# Fitting an antibody to the charged edge of an HMA domain

How does an antibody grip a surface where charged and oily groups sit side by side? The target, an HMA domain-containing protein from Cytophagales, presents an acidic loop with a tryptophan in its middle, flanked by arginines and hydrophobic patches. Burying those charges costs them their water, so a binder must offer something in return.

Target sequence: MVILVFKTSLMNRKQIQAISPSLNDHPSVLSWSVDLEDWERILRIEATNQSSAHEIAASIKALGFECEELNH

Starting antibody Fv: VH: QVQLVESGGGVVQPGRSLRLSCAASGFTVSDYNMHWVRQAPGKGLEWVALIRFYGGKKYYADSVKGRFTISRDNSKNTVYLQVNTLRAEDTALYYCARLDAAIGPDEDYGRTYWGQGTLVTVSS VL: QSVLTQPPSVSAAPGQMVTISCSGSSSNIGGYVVSWYQHLPGTAPKLLIYDNKRRPSGIPDRFSGSKSGTSVTLGITGLQTGDEADYYCGTADGSLKASVFGGGTKLTVL

Modelled complex:
Amino acid sequence: MVILVFKTSLMNRKQIQAISPSLNDHPSVLSWSVDLEDWERILRIEATNQSSAHEIAASIKALGFECEELNH
Amino acid sequence: QVQLVESGGGVVQPGRSLRLSCAASGFTVSDYNMHWVRQAPGKGLEWVALIRFYGGKKYYADSVKGRFTISRDNSKNTVYLQVNTLRAEDTALYYCARLDAAIGPDEDYGRTYWGQGTLVTVSS
Amino acid sequence: QSVLTQPPSVSAAPGQMVTISCSGSSSNIGGYVVSWYQHLPGTAPKLLIYDNKRRPSGIPDRFSGSKSGTSVTLGITGLQTGDEADYYCGTADGSLKASVFGGGTKLTVL
Repeated sequence: MVILVFKTSLMNRKQIQAISPSLNDHPSVLSWSVDLEDWERILRIEATNQSSAHEIAASIKALGFECEELNH
Repeated sequence: QVQLVESGGGVVQPGRSLRLSCAASGFTVSDYNMHWVRQAPGKGLEWVALIRFYGGKKYYADSVKGRFTISRDNSKNTVYLQVNTLRAEDTALYYCARLDAAIGPDEDYGRTYWGQGTLVTVSS
Repeated sequence: QSVLTQPPSVSAAPGQMVTISCSGSSSNIGGYVVSWYQHLPGTAPKLLIYDNKRRPSGIPDRFSGSKSGTSVTLGITGLQTGDEADYYCGTADGSLKASVFGGGTKLTVL
């Protein structure tokens, strides 16, 4: 299990609802949350492996949001 | 029970240094952004510093840049604020805080936890 | 010199209603969710409202929040003497890369 961290443009619950199916239906995503009080609007994902990060970011970008993995 | 306990405050002369500590229990400090916020006598809350959970990246208010350093020791589950070159205007009650609002499938709540503060008095 | 502007004080009688405003900019309130804190000196601040209008568990529904553009408002109905406190708005600021607070509003219940 690994933690993936993304900077996003997510601003509100409506936008979180829009990305929710992509994350909930993803076989490598165990849990996730968005911290809207973080000025980078951090998406935190518990995932089965690191290799899912690129696909997840691409899915969120395809929905019209910024999403960039951050190094830790 | 989440708890934050600050310590290390005291009375010091201008130009001196102190190290403030924030011991956390009930959660792992490296999993969350951790903040220092201060309140000078008769004034409002002023954000001071942040250490991010990912990568440990650090941010400071302009009023303290170059003089203060935030850090953490994950083995002690503790956040620090090194306060150097203290000035009279740094006199304040210093709070450690976890300020997050998580929205996801299993959680949807505001989470803010504050300690009781540690007093720093800069006096000649 | 707070980044967010609040009135310095408000007052009303027990049972009445007050509102407390908090004004910011597009770099903070306009782009980020806002929290409200109740602060009694000598104690830790207490979260009243998060995500602009939501109450954490244990906060009565006579506390409410709203947001319009770059401003937010805290509403308190059915005022009680125990509501006398300082109230702060707080949010992220993307330009400053910081958390920012209002200057605080002292509520007096007369």

Numbering runs sequentially along each chain. All structures and binding effects here are computational predictions that experiments have yet to check. Each mutant is built from, and compared with, the best design so far, called the reference.

## 1. Two aspartates at the margin

What do heavy-chain D100Y and light-chain D93I do? The modelled interaction gets much weaker. Heavy-chain position 100 only grazes target D35 before and after, while light-chain 93 loses a faint touch on target W39. Such small changes do not explain so large a drop.

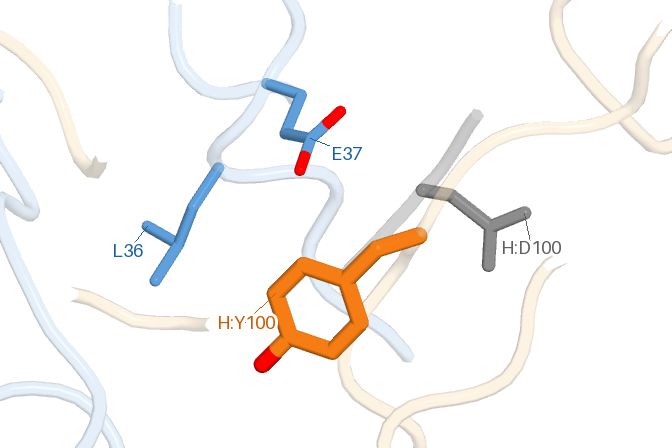
Heavy-chain D100Y near target L36 and E37, with the old binder overlaid on the new pose: old side chain gray, new orange, target residues blue. Dashes in these pictures mark polar contacts in a single prediction; a bond that most other predictions lack is treated as absent in the text.

## 2. Bulk and charge across both chains

How about heavy-chain N33H/Y54K/L99Y with light-chain G31W? The modelled interaction stays about level. Heavy-chain H33 gives up the hydrogen bond to target D38, and K54 trades the tyrosine's contacts with target V5, L70 and H72 for a salt bridge to E69 and a hydrogen bond to Q50. Heavy-chain Y99 finds no lasting partner, while light-chain W31 adds contact with target M11. Gains and losses may cancel, so the reference stands.

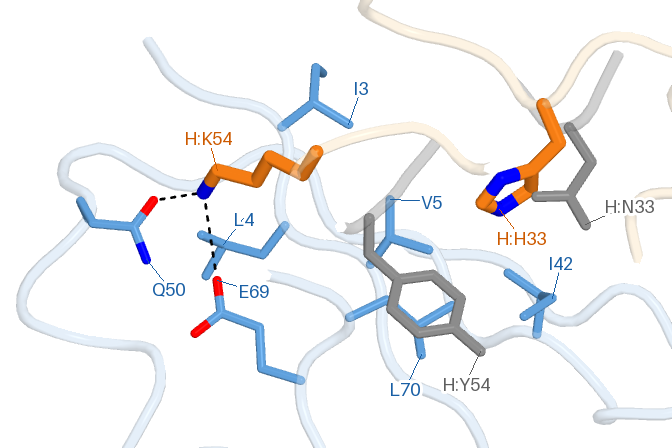
Heavy-chain Y54K and N33H, old binder overlaid on the new pose, with target V5, I42, Q50, E69 and L70.

## 3. A methionine in CDR-H3

What follows from heavy-chain N33H/P105M and light-chain D51Y? The modelled interaction weakens. Heavy-chain H33 keeps the bond to target D38 this time, and M105 extends from target W32 to N24 and S31, adding a backbone hydrogen bond. Light-chain Y51 still reaches target R13 but cannot form the aspartate's salt bridge. The added contacts may not repay that lost charge pairing.

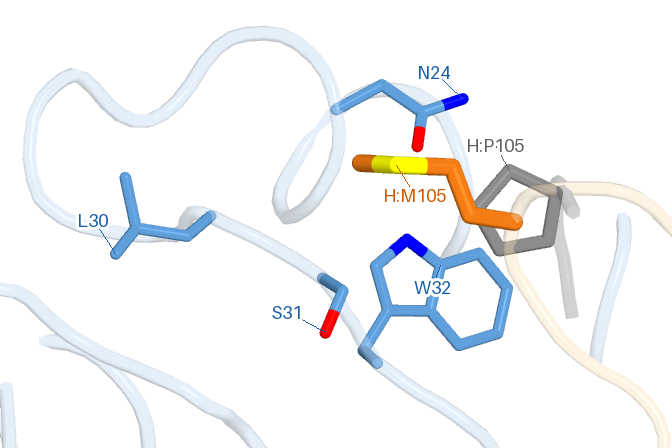
Heavy-chain P105M beside target N24, S31 and W32.

## 4. Positive charges in CDR-H3

Where do heavy-chain A101G/I103K/P105R and light-chain R54P lead? To a weaker modelled interaction. Heavy-chain I103 lies among target R13, I16 and L36. Lysine keeps its backbone bond to V34 but, of those neighbours, holds only I16, plausibly because a positive charge suits neither an oily patch nor an arginine. Heavy-chain G101 loses the bond to target D35, R105 leaves target W32, and light-chain P54 leaves target R13.

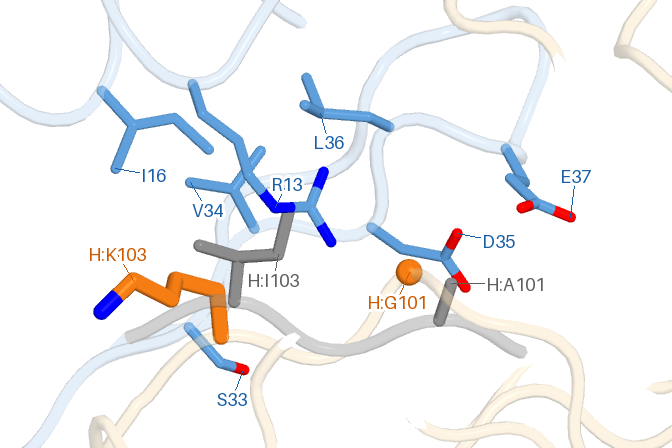
Heavy-chain I103K and A101G with target R13, I16 and the stretch from S33 to E37.

## 5. Neutral groups near an acid

What about heavy-chain D100Q with light-chain S99Y? The modelled interaction is essentially unchanged. Heavy-chain Q100 settles against target E37, and light-chain Y99 brushes it, while light-chain V33 loses its contact there. The swaps seem merely to change which residue covers E37, and neither is kept.

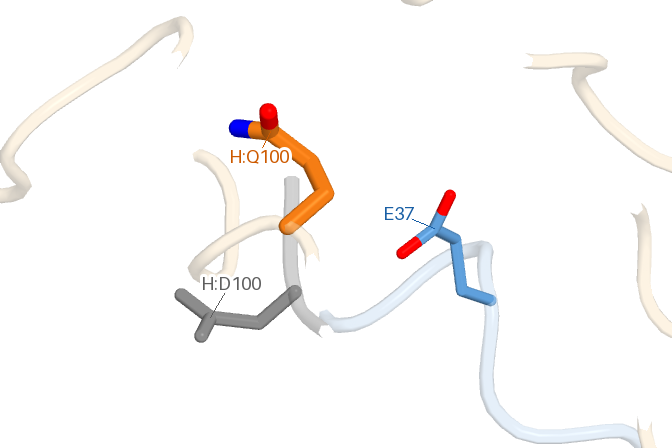
Heavy-chain D100Q by target E37, with the old binder overlaid on the new pose.

## 6. Serine and phenylalanine in CDR-H2

How do heavy-chain R52S/Y54F and light-chain K97L fare? The modelled interaction gets weaker. Heavy-chain F54 preserves the tyrosine's contacts, and light-chain L97 still meets target W39. The clearest loss is at heavy-chain 52, where arginine forms salt bridges with target D38 and E40 and serine reaches neither. Leaving those acids without their counter-charge is the likeliest cost.

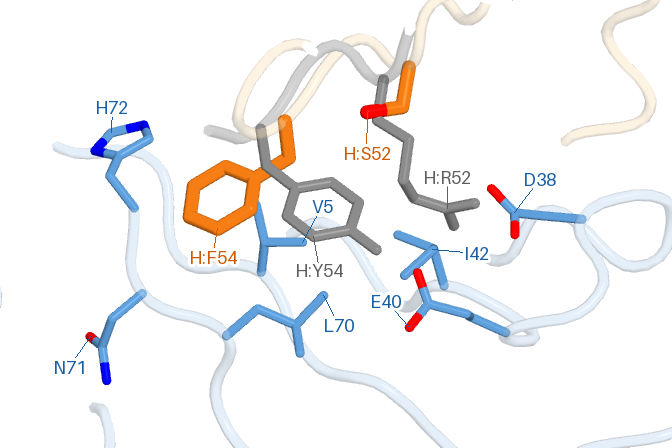
Heavy-chain Y54F and R52S with target V5, D38, E40, L70 and H72.

## 7. Leucine and aspartate in CDR-H2

And heavy-chain D31G/R52L/Y54D? The modelled interaction becomes far weaker, and the antibody cannot be placed reliably, so any explanation is tentative. Heavy-chain D31 only skims target R44 in the reference. More tellingly, leucine cannot replace arginine's salt bridges, and aspartate puts a charge where tyrosine meets target V5 and L70.

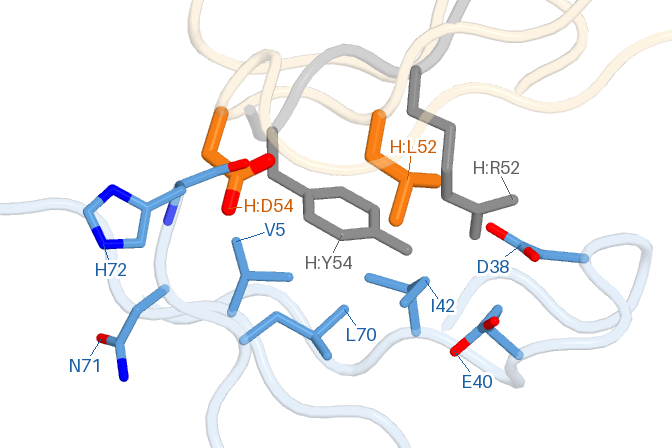
Heavy-chain Y54D and R52L with target V5, D38, E40, L70 and H72.

## 8. A branch at heavy-chain 104

What happens with heavy-chain G104V/R111K? The modelled interaction gets stronger, and this mutant becomes the reference. Glycine only skirts target W32 and S33, whereas valine takes over the role of heavy-chain I103, nestling among target R13, I16 and L36 and bonding to the V34 backbone. Heavy-chain A102 gains a backbone bond to target L36.

The loop appears to slide along by a residue. Heavy-chain 111 has no lasting target contact either way, though its swap may contribute indirectly.

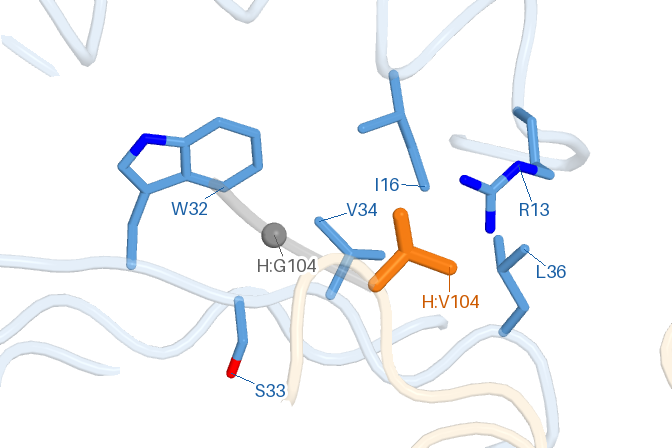
Heavy-chain G104V with target R13, I16, V34 and L36.

## 9. Glycines, a proline and a charge reversal

What comes of heavy-chain D100G/V104G with light-chain V33P/K97E? The modelled interaction strengthens, and all these swaps enter the reference. With glycine back at heavy-chain 104, I103 again occupies the hydrophobic patch, while G100 stays clear of the target. Light-chain P33 keeps valine's contacts with target L36 and E37, and E97 lies against target W39 as lysine does.

Heavy-chain Y59 gains a hydrogen bond to target E40. Altered loop shape may help, but the contacts single out no swap.

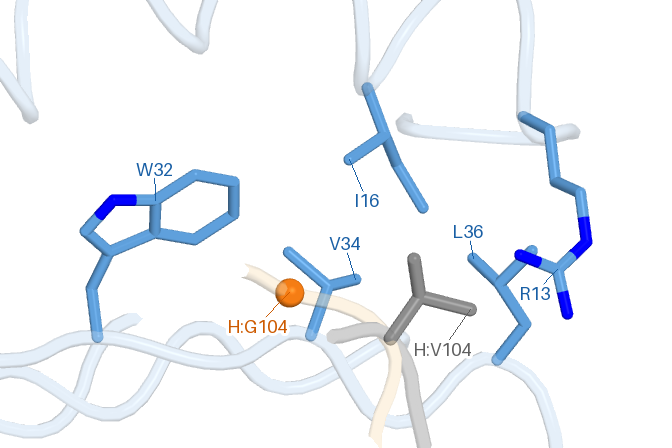
Heavy-chain V104G with target R13, I16, W32, V34 and L36.

## 10. Two aliphatic side chains

What is the effect of heavy-chain Y59L/A102V? The modelled interaction weakens sharply. Heavy-chain L59 still touches target W39 but has no hydroxyl for E40. Heavy-chain V102 presses on target D35, and Y109 loses its hydrogen bond to target E37. Offering these acids hydrocarbon in place of hydrogen bonds probably hurts.

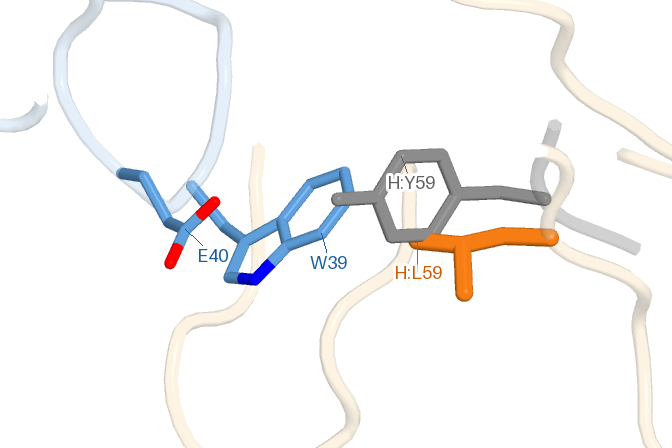
Heavy-chain Y59L beside target W39 and E40.

## 11. Lysine and arginine in a new background

How does the current reference take heavy-chain I103K/P105R with light-chain E97L? Its modelled interaction gets much weaker. Heavy-chain K103 now abandons both the hydrophobic patch and the backbone bond to target V34, and R105 again leaves target W32. Light-chain L97 stays on target W39, so the displaced CDR-H3 tip is the leading suspect.

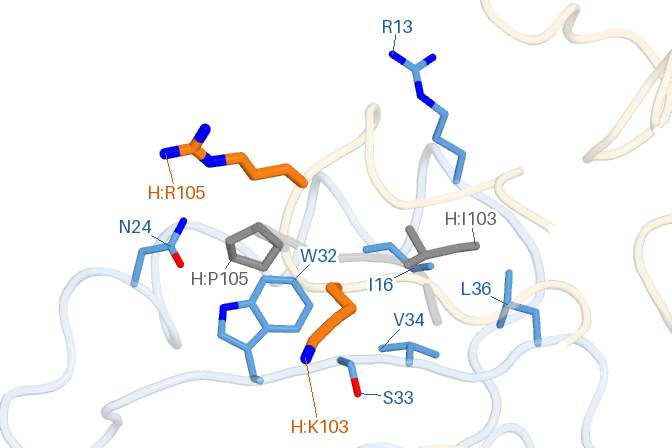
Heavy-chain I103K and P105R with target R13, I16, W32, V34 and L36.

## 12. Tyrosines in both CDR3 loops

What do heavy-chain P105Y/E107D and light-chain G94Y bring? A far weaker modelled interaction. Heavy-chain Y105 exchanges proline's snug contact with target W32 for a backbone bond, and D107 retains the salt bridge to target R13. Light-chain Y94, like glycine, hardly reaches target W39, and heavy-chain Y109 loses its bond to target E37. Replacing proline and glycine may reshape the loops, but the contacts explain the drop only partly.

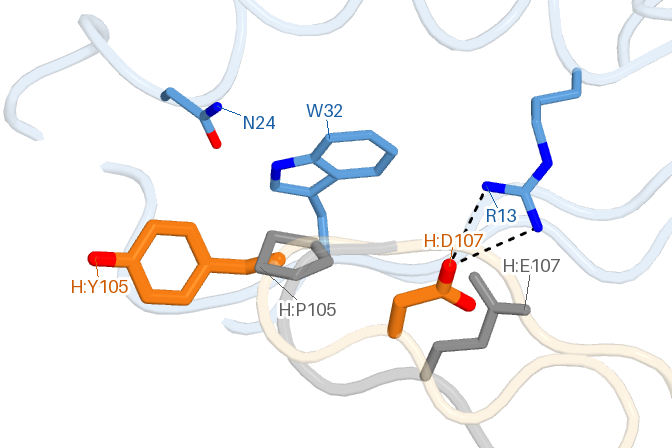
Heavy-chain P105Y and E107D with target R13, N24 and W32.

## 13. The acids of CDR-L3

What if the swaps are light-chain D93V/E97G? The modelled interaction falls off steeply. Light-chain 93 remains marginal, but G97 lacks a side chain to lay against target W39, and A92 loses that contact too. The tryptophan seems less well enclosed. Both mutants lacking light-chain D93 fare poorly, hinting at a structural role, though neither isolates it.

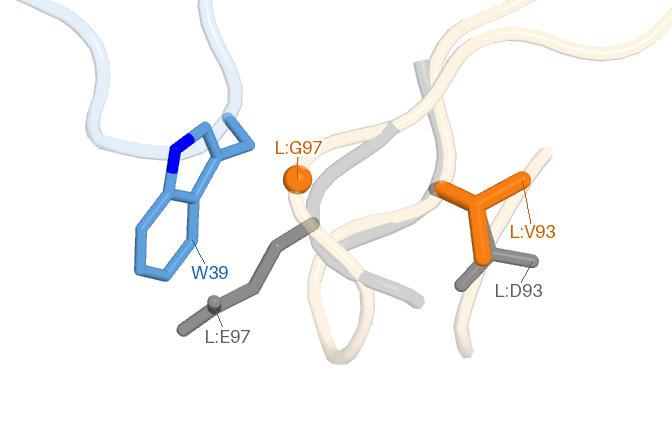
Light-chain E97G and D93V around target W39.

## 14. Moving arginines around

How does heavy-chain R52S/G55R combine with light-chain P33T/R54P? The modelled interaction is much weaker. Heavy-chain R55 gains hydrogen bonds to the backbone of target N71 and H72, and light-chain T33 to that of L36. However, heavy-chain S52 forfeits the salt bridges to target D38 and E40, and light-chain P54 leaves target R13. New bonds elsewhere apparently cannot make up for these losses.

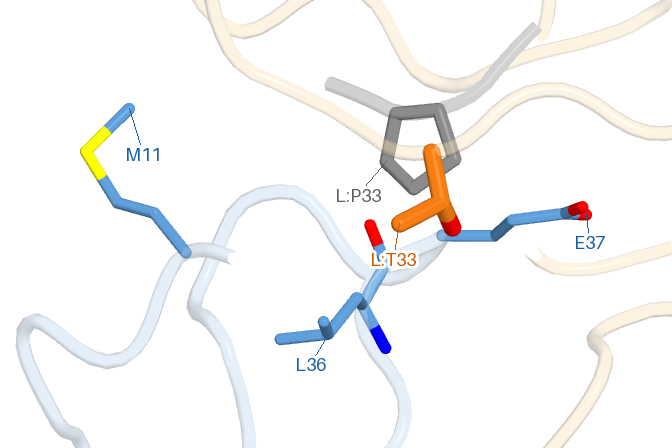
Light-chain P33T with target M11, L36 and E37.

## 15. Exchanging two tyrosines

What results from heavy-chain P105Q/Y109H and light-chain Y32A/E97L? The modelled interaction weakens greatly. Light-chain Y32 rests on target W39 and R41 and bonds to the W39 backbone, duties that alanine cannot perform. Heavy-chain H109 drops the hydrogen bond to target E37. Heavy-chain Q105 holds target W32 and adds a bond to N24, and light-chain L97 keeps W39, so the missing tyrosines look most responsible.

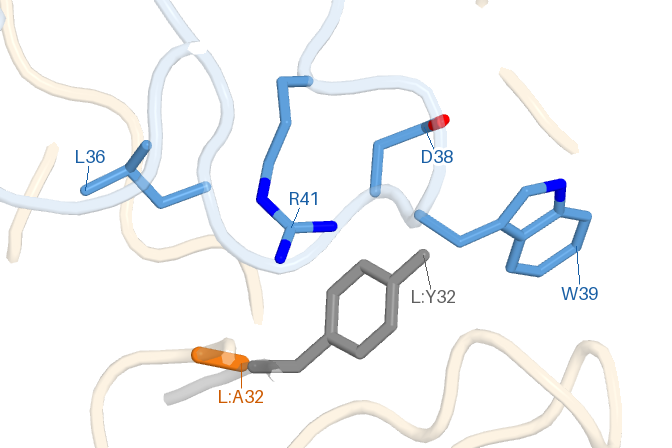
Light-chain Y32A with target L36, D38, W39 and R41.

## 16. Rearranging charge near target R13

What about heavy-chain A101Y/P105D with light-chain D51Q/R54E? Here the modelled interaction gets far weaker. Heavy-chain Y101 turns from target E37 to S33, and D105 scarcely meets target W32. Light-chain Q51 reaches the backbone of target R13 but loses the salt bridge. Light-chain E54 removes a like-charge pairing with R13 yet forms no contact itself: an opposite charge makes a salt bridge only if it is positioned to do so.

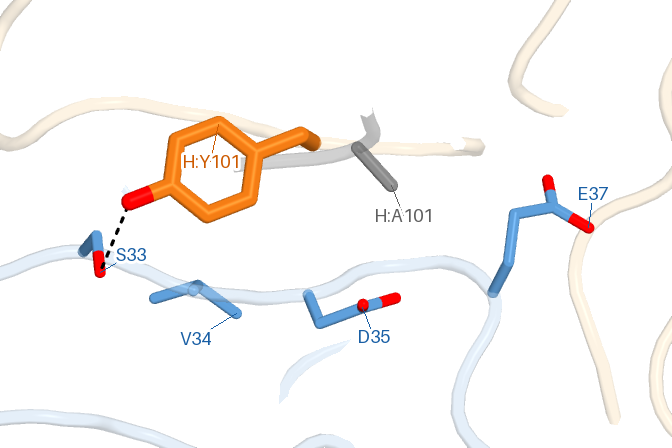
Heavy-chain A101Y with target S33, V34, D35 and E37.

## 17. Two lysines and an isoleucine

What do heavy-chain N33K/Y54I and light-chain R54K produce? The modelled interaction gets stronger, and the swaps are kept. Heavy-chain K33 replaces a hydrogen bond to target D38 with a salt bridge to D35. Heavy-chain I54 keeps contact with target I3 while releasing H72, and L50 now touches target W39. Light-chain K54 stays against target R13, like charge and all. The new salt bridge is a plausible cause, though it is not tested alone.

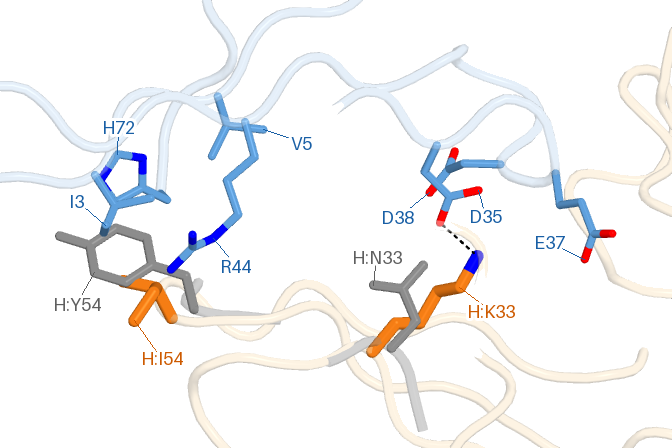
Heavy-chain Y54I and N33K with target I3, D35, D38 and H72.

## What this target wants from a binder

Mutant 17 is the best overall, with a confidently modelled interface and a predicted interaction far stronger than at the start. It carries heavy-chain N33K/Y54I/D100G/R111K and light-chain V33P/R54K/K97E.

Final design: VH: QVQLVESGGGVVQPGRSLRLSCAASGFTVSDYKMHWVRQAPGKGLEWVALIRFIGGKKYYADSVKGRFTISRDNSKNTVYLQVNTLRAEDTALYYCARLGAAIGPDEDYGKTYWGQGTLVTVSS VL: QSVLTQPPSVSAAPGQMVTISCSGSSSNIGGYPVSWYQHLPGTAPKLLIYDNKKRPSGIPDRFSGSKSGTSVTLGITGLQTGDEADYYCGTADGSLEASVFGGGTKLTVL

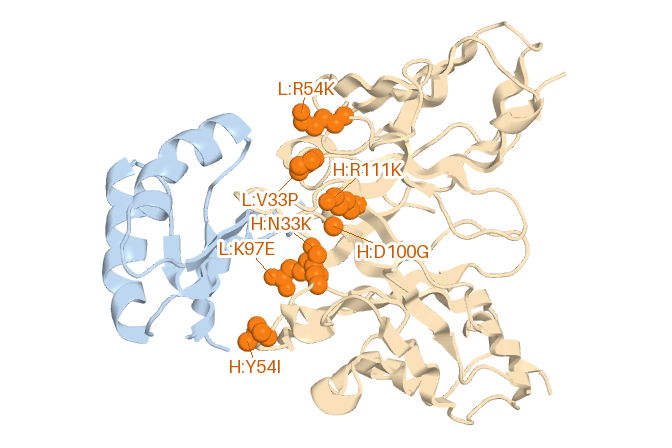
The final complex, target pale blue and binder pale orange, with side chains that differ from the start as orange spheres.

The predictions favor giving the target's acidic loop specific partners: heavy-chain R52 for D38 and E40, heavy-chain K33 for D35, and hydroxyls from heavy-chain Y109 and light-chain S35 for E37. They also favor enclosing target W39 with heavy-chain Y59, light-chain Y32 and a long side chain at light-chain 97.

Along the target's S33–D35 strand, the favored CDR-H3 pairs its backbone with V34, sets a branched hydrophobic side chain against I16 and L36, and rests P105 on W32. Target R13 takes acids at light-chain 51 and heavy-chain 107, while heavy-chain F53 and I54 cover the patch formed by target I3, V5 and I42.

The predictions disfavor a positive charge at heavy-chain 103, replacing heavy-chain R52 or P105 or light-chain D51, and trading away the tyrosines around target E37 and W39. Because the swaps come in groups, these preferences are inferences about each position.